The target is a thioredoxin-like fold domain-containing protein from the Terrabacteria group: MTETAAPVFALLTQDDCPQCTRLKRMLEQPLRGRFTDQIQVVHRQEHPGAFSELTAQHGIRSTPALLHLASGRLLTETGSLGEVSAFLNSAVSAS

The starting binder is a nanobody: EVQLVESGGGLVQPGRSLTLSCAASGFPARFNEMGWYRQAPGKQRELVAAIDGRIIRYADSVKGRFTISRDNAKNSIYLQMNSLRPEDTALYYCARRIVGLSGKTIFVWGQGTQVTVSS

A model of the two together, with the target as the first chain:
């Protein structure tokens, strides 16, 4: 059986991105890894194709970016623990 | 629920062609590296072809004979296998390659479809 929980979010990152590093630490430490299984990382240098598809589709112009895959909701201001936590906890967009 | 369902395997004679299909559900395949891997008895699973956006990679042993493609409308990937040889005999798996927060690569595998090339 090869079932794995589907990631709910994508975290877009790239090389030479201190704020990407800061966000990853925030997700691991103050948020205690609560969302680890729900986030796939799309790193520009490792997955340039997927990175390009996501950034083009969703108008993403900077990293880091958190994307809710089902709705296209996007968070680019990732310096606030409260905003990051609220974004991740509100996984479903208004429809 | 994320699922990968392969189809199109079978028994074929050497030199013939076969098309494998992999239907993905639960995620948009174009936002992930997807690929075909194969495992012959007693051997390790090996990459056959991968597609990441428009970027395509092939194992040396299949270059010029196999073609990977993706149909975004059907959320599916395909492997066109031409000029099949007995050494292509293997269980063929569709795979989604994910990198988690820890940097760890995670593969999501389908159940596999058997390809047997024999007289």
């Amino acid at each position: 059986m090869t079932e794995t929980a589907a990631p709910v979010f994508a975290l877009l990152t790239q090389d030479d991105c201190p704020q990407c590093t800061r966000l990853k630490r925030m997700l691991e430490q103050p948020l205690r890894g609560r969302f680890t299984d729900q986030i796939q990382v799309v790193h520009r240098q490792e997955h340039p194709g997927a990175f390009s598809e996501l950034t083009a589709q969703h108008g993403i112009r900077s990293t880091p970016a958190l994307l809710h895959l089902a709705s296209g909701r996007l968070l680019t201001e990732t310096g606030s623990l409260g905003e990051v936590s609220a974004f991740l906890n509100s996984a479903v967009s208004a429809s | 629920e994320v699922q990968l369902v392969e189809s199109g395997g079978g028994l074929v004679q050497p030199g013939r062609s076969l098309t494998l299909s992999c239907a993905a559900s639960g995620f948009p395949a174009r936002f992930n590296e997807m690929g075909w891997y194969r495992q012959a008895p007693g051997k390790q699973r090996e990459l056959v072809a991968a597609i990441d956006g428009r970027i395509i990679r092939y194992a040396d042993s299949v270059k010029g004979r196999f073609t990977i493609s993706r149909d975004n409308a059907k959320n599916s990937i395909y492997l066109q296998m031409n000029s099949l040889r007995p050494e292509d005999t293997a269980l063929y798996y569709c795979a989604r390659r994910i990198v988690g927060l820890s940097g760890k690569t995670i593969f999501v595998w389908g159940q596999g479809t058997q390809v047997t090339v024999s007289s």

The site centres on a target strand running from I39 to H43, the loop carrying E46 and H47, and the helix that follows from P48. The nanobody's CDR3 lies along the strand, pairing its backbone with target V41. CDR2 meets the start of the helix, and CDR1 reaches further along it to target E53, L54 and Q57. Numbering is sequential along each chain and follows no antibody scheme. All structures here are computational predictions, and each effect is calculated at the interface rather than measured.

The first variant, G53L in CDR2, is predicted to impair binding severely. Binder G53 only grazes target G49, A50 and E53, and with leucine there the nanobody can no longer be placed reliably. The likely reason is that the helix passes too close to leave room for a branched side chain.

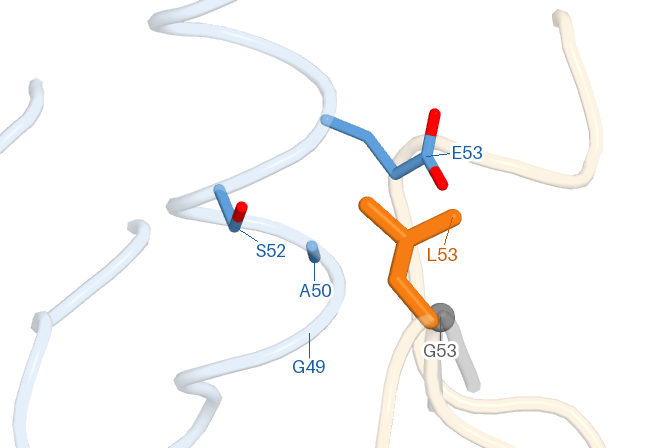
G53L is overlaid on the earlier pose near target G49, A50, S52 and E53, with the old residue gray, the new side chain orange and target residues blue. Throughout, dashed lines are the polar contacts of just the one model drawn; the description keeps to bonds found in a majority of the models.

Combining N32T in CDR1 with D52H in CDR2 is strongly disfavored by the calculation. Binder N32 hydrogen bonds to target Q40, while D52 rests against target H47 and G49 and hydrogen bonds to the backbone of G49 and A50. A small carboxylate suits the exposed amides at the start of a helix, and histidine is probably a poor substitute. The variant has no dependable pose, though, and either edit could be responsible.

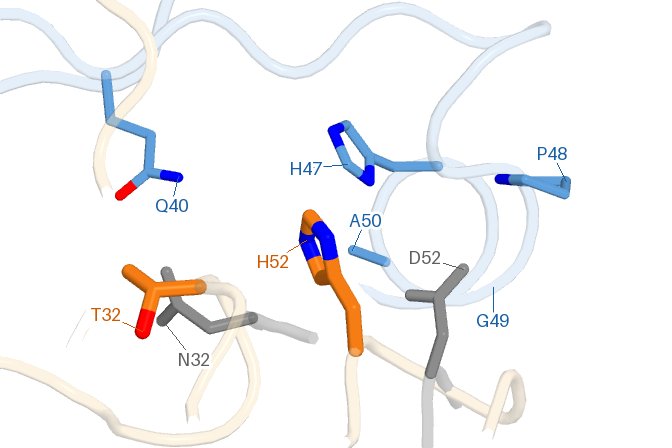
D52H and N32T are shown with target Q40, H47, P48, G49 and A50.

G53N underperforms the starting design in silico. Asparagine is polar, yet like leucine it leaves the docking uncertain where glycine sat lightly against the helix. This suggests that the difficulty is one of space or backbone shape more than hydrophobicity.

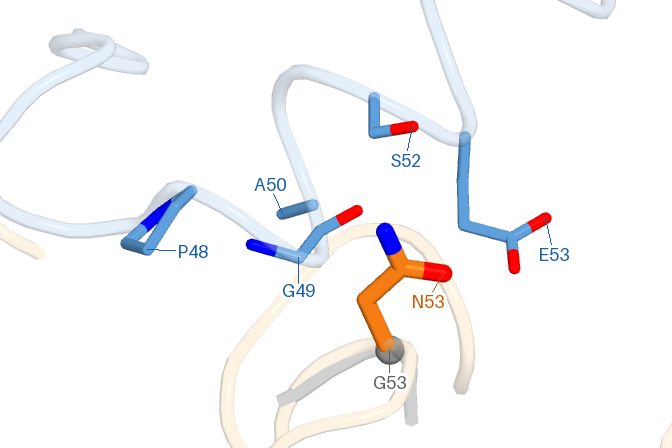
G53N is overlaid on the earlier pose beside target P48, G49, A50, S52 and E53.

For R30H in CDR1 with I55E in CDR2, the predicted effect is negative. Binder R30 forms a salt bridge with target E53 and a hydrogen bond to Q57, and I55 covers target P48. Histidine is shorter and mostly neutral, while glutamate would put charge against a proline ring. Both are plausible costs, but the variant yields no trustworthy model in which to check them.

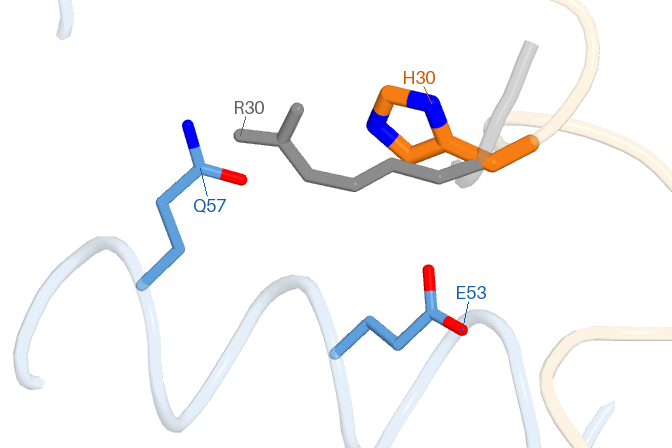
R30H is shown with target E53 and Q57.

V99L in CDR3 is predicted to boost binding greatly. Valine offers only a backbone hydrogen bond to target V41; leucine keeps it and adds packing against V41 and E46, apparently because its extra carbon extends its reach. Elsewhere, binder V2 gains backbone pairing and packing with target T4, and binder E33 gains a hydrogen bond to target H47. This variant becomes the running best.

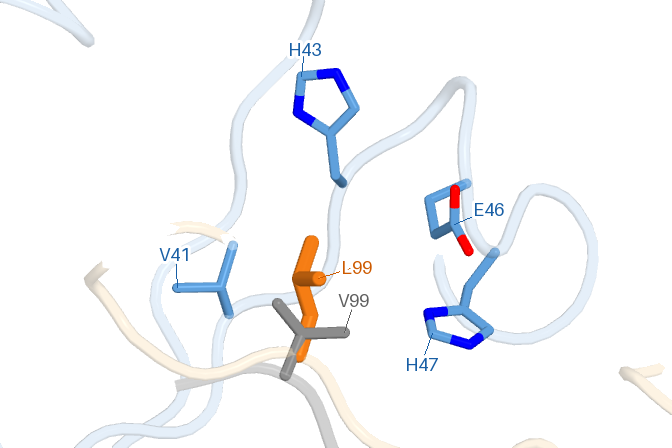
V99L is shown with target V41, H43, E46 and H47.

Adding I55V and the CDR3 edit F107R is predicted to diminish binding. The shorter valine loses isoleucine's hold on target P48, whereas position 107 makes no lasting target contact with either side chain. The lost packing is the visible explanation, although an indirect cost from the arginine cannot be excluded.

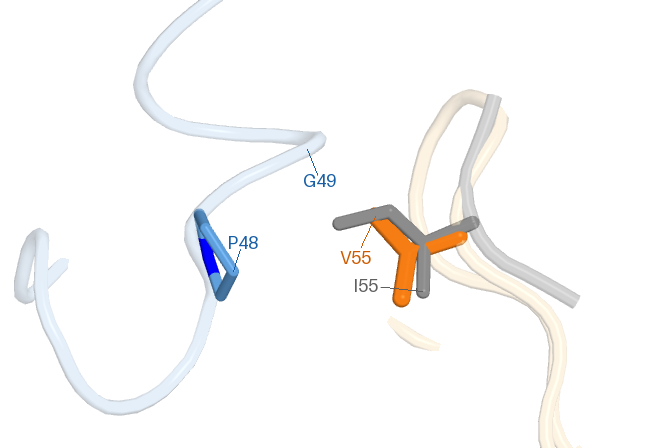
I55V is shown with target P48 and G49.

F107Y alone leaves predicted binding essentially unchanged. Neither ring engages the target consistently, so the added hydroxyl has no evident partner there. The running best keeps F107.

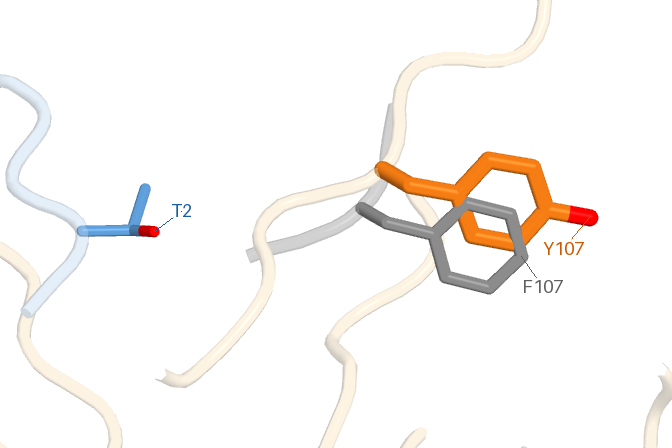
F107Y is shown with target T2.

The same substitution in CDR1, F31Y, is favored by the calculation and is carried forward. Phenylalanine lies against target E53, L54 and Q57, and tyrosine retains the first two. Binder R96 also loses its hydrogen bond to target Q40, and L101 its packing against target V41. A hydroxyl may suit this partly polar helix face, but the contacts do not explain the gain.

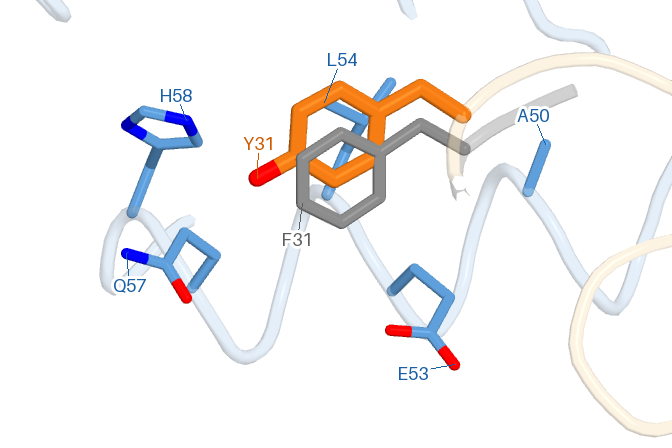
F31Y is shown with target A50, E53, L54, Q57 and H58.

Y31N together with R97D in CDR3 has a large negative predicted effect. In the running best, Y31 leans on target E53 and L54, and R97 forms a salt bridge with target E46. The edits remove the ring and set an acid opposite an acid, and either change could be why no convincing complex emerges.

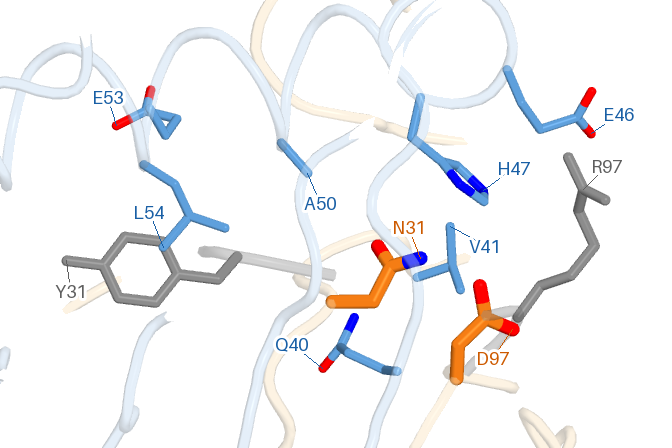
Y31N and R97D are overlaid on the earlier pose with target Q40, V41, E46, H47, A50, E53 and L54.

G53M underperforms the running best by a wide margin in silico. Glycine's glancing contacts with target G49, A50 and E53 again give way to an uncertain pose. Since branched, polar and flexible side chains all do worse, this position probably has room only for glycine.

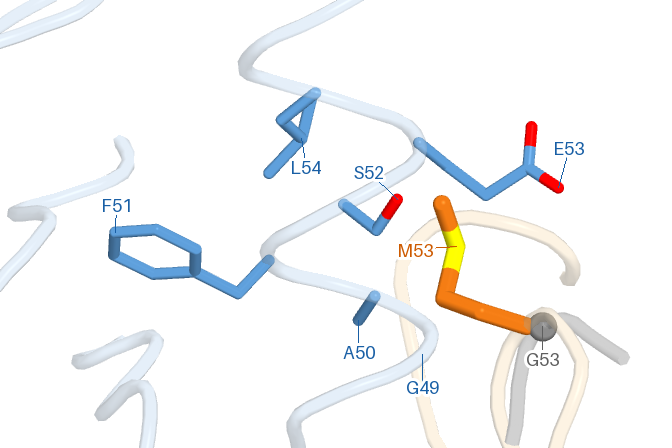
G53M is overlaid on the earlier pose with target G49, A50, F51, S52, E53 and L54.

The CDR1 pair G26W and R30Y is predicted to diminish binding sharply. Tryptophan presses against target A6, which glycine only brushed. Tyrosine packs against target E53 and Q57 and hydrogen bonds to Q57, but gives up arginine's salt bridge, and binder R70 pairs with E53 instead. Binder Y31 trades target E53 for L69, V2 loses its packing with target T4, and E33 its hydrogen bond to target H47. The new contacts apparently fail to repay this rearrangement.

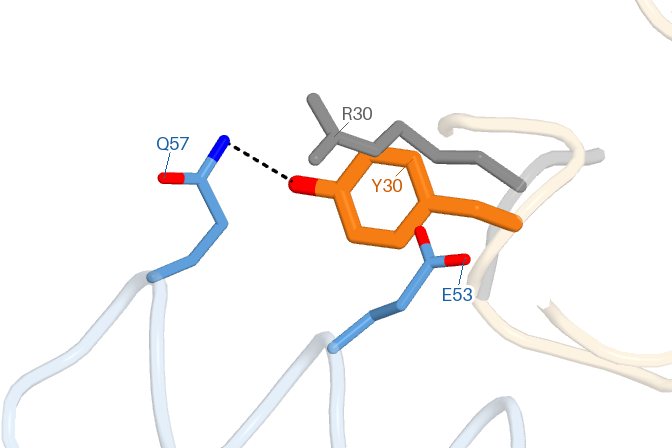
R30Y is shown with target E53 and Q57.

G100R in CDR3 is disfavored by the calculation. Glycine skims target I39 and V41, and arginine skims D37 and V41 without forming a salt bridge. Binder L101 regains target V41, while I98 loses its packing against target Q40. The long side chain may disturb the loop without finding a firm partner of its own.

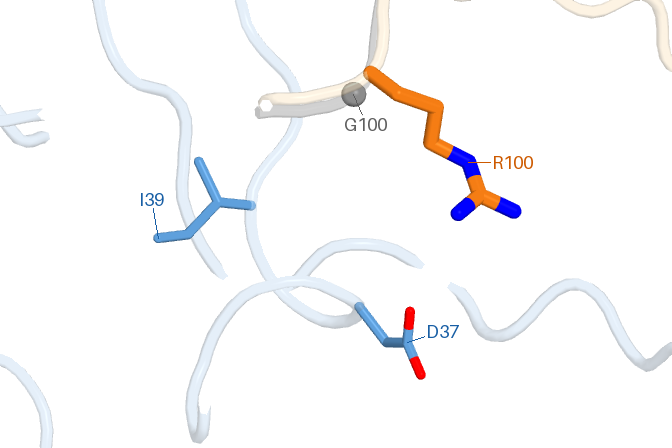
G100R is shown with target D37 and I39.

R30H with Y31L is predicted to impair binding greatly. Histidine hardly reaches target E53 and Q57, and the salt bridge again passes to binder R70. Leucine keeps target L54 and makes a backbone hydrogen bond to Q40, but no longer covers E53. Binder R96 regains target Q40 and L101 swaps target I39 for V41, while E33 loses its hold on target H47. A looser CDR1 is the likely cause, though the two edits' shares are unknown.

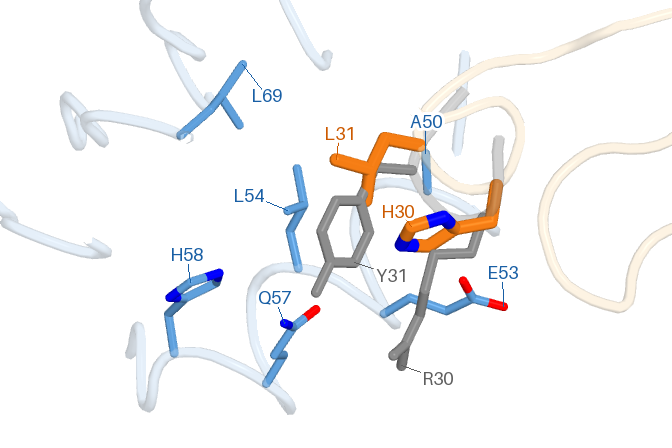
Y31L and R30H are shown with target A50, E53, L54, Q57, H58 and L69.

I98W with G100E, both in CDR3, is predicted to improve binding, and the pair joins the running best. Tryptophan lies against target Q40 as isoleucine did, perhaps offering the amide a broader face, and glutamate only grazes target V41. Binder F27 now meets target P7 and R96 recovers its hydrogen bond to Q40, while V2 loses target A6 and L101 loses target I39. Neither edit is tested alone, so the credit is shared.

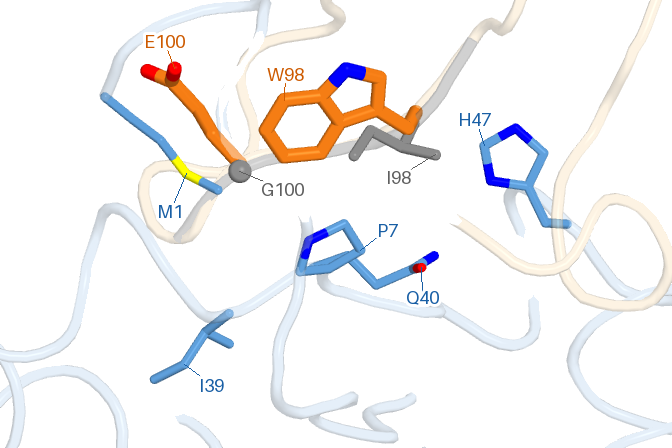
I98W and G100E are shown with target M1, P7, I39, Q40 and H47.

Restoring two starting residues with Y31F and L99V is heavily disfavored by the calculation. Phenylalanine regains target Q57, but valine keeps only the backbone bond, giving up leucine's packing against target V41, E46 and H47. The hydrogen bond from binder E33 to target H47 and the contact of F27 with target P7 also go, despite some new packing by binder V2, W98 and E100. The result agrees with the earlier single edits, of which V99L had the larger effect.

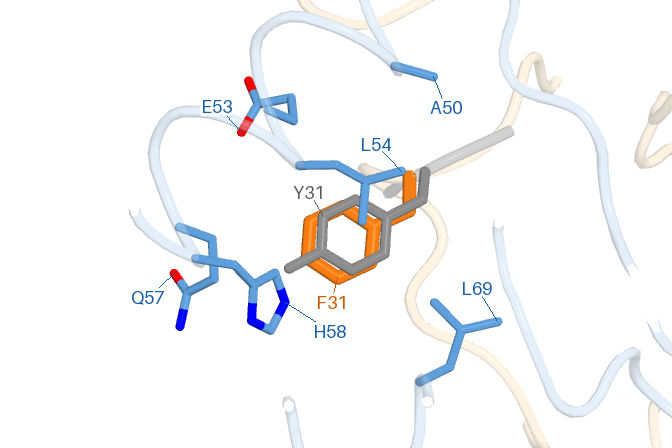
Y31F is shown with target A50, E53, L54, Q57, H58 and L69.

For D52G with R54G in CDR2, the predicted effect is strongly negative. Binder D52 hydrogen bonds to the backbone of target G49 and A50, whereas R54 has only a slight contact with target E53. The variant cannot be docked with confidence. Losing the aspartate is the more obvious cost, but two extra glycines could also make the loop too flexible.

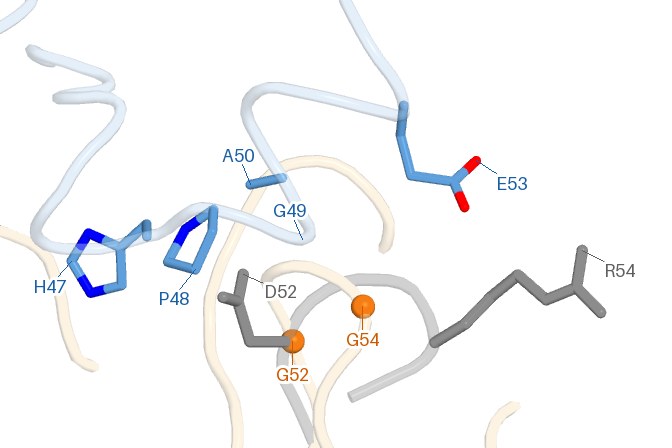
D52G and R54G are overlaid on the earlier pose with target H47, P48, G49, A50 and E53.

The best design overall carries F31Y, I98W, V99L and G100E, has a confidently modelled interface, and far outperforms the start in silico: EVQLVESGGGLVQPGRSLTLSCAASGFPARYNEMGWYRQAPGKQRELVAAIDGRIIRYADSVKGRFTISRDNAKNSIYLQMNSLRPEDTALYYCARRWLELSGKTIFVWGQGTQVTVSS

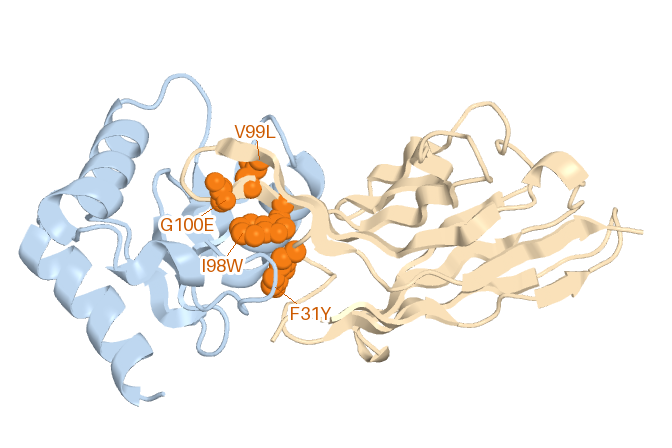
The final complex is shown with the target pale blue, the binder pale orange and the side chains that differ from the start as orange spheres.

Against this target, the predictions favor a CDR3 that pairs its backbone with target V41 and fills the space beside E46 and H47. Leucine at binder position 99 does both and is the clearest single gain. Around it, the favored model has R96 and N32 hydrogen bonding to target Q40, R97 pairing with target E46, and E33 holding target H47. W98 and E100 are favored as a pair. Along the helix, the calculation prefers a long, positive side chain at binder position 30 facing target E53, and an aromatic ring at 31, with tyrosine ahead of phenylalanine. At the start of the helix it favors binder D52 for the exposed backbone, G53 for close approach, and I55 against target P48, although the evidence for positions 30, 32, 52, 55 and 97 comes only from paired edits.

The predictions argue against adding a side chain at binder position 53, shortening 99 to valine, placing arginine at 100, or stripping out the charged and hydrogen-bonding groups that match the target's polar surface.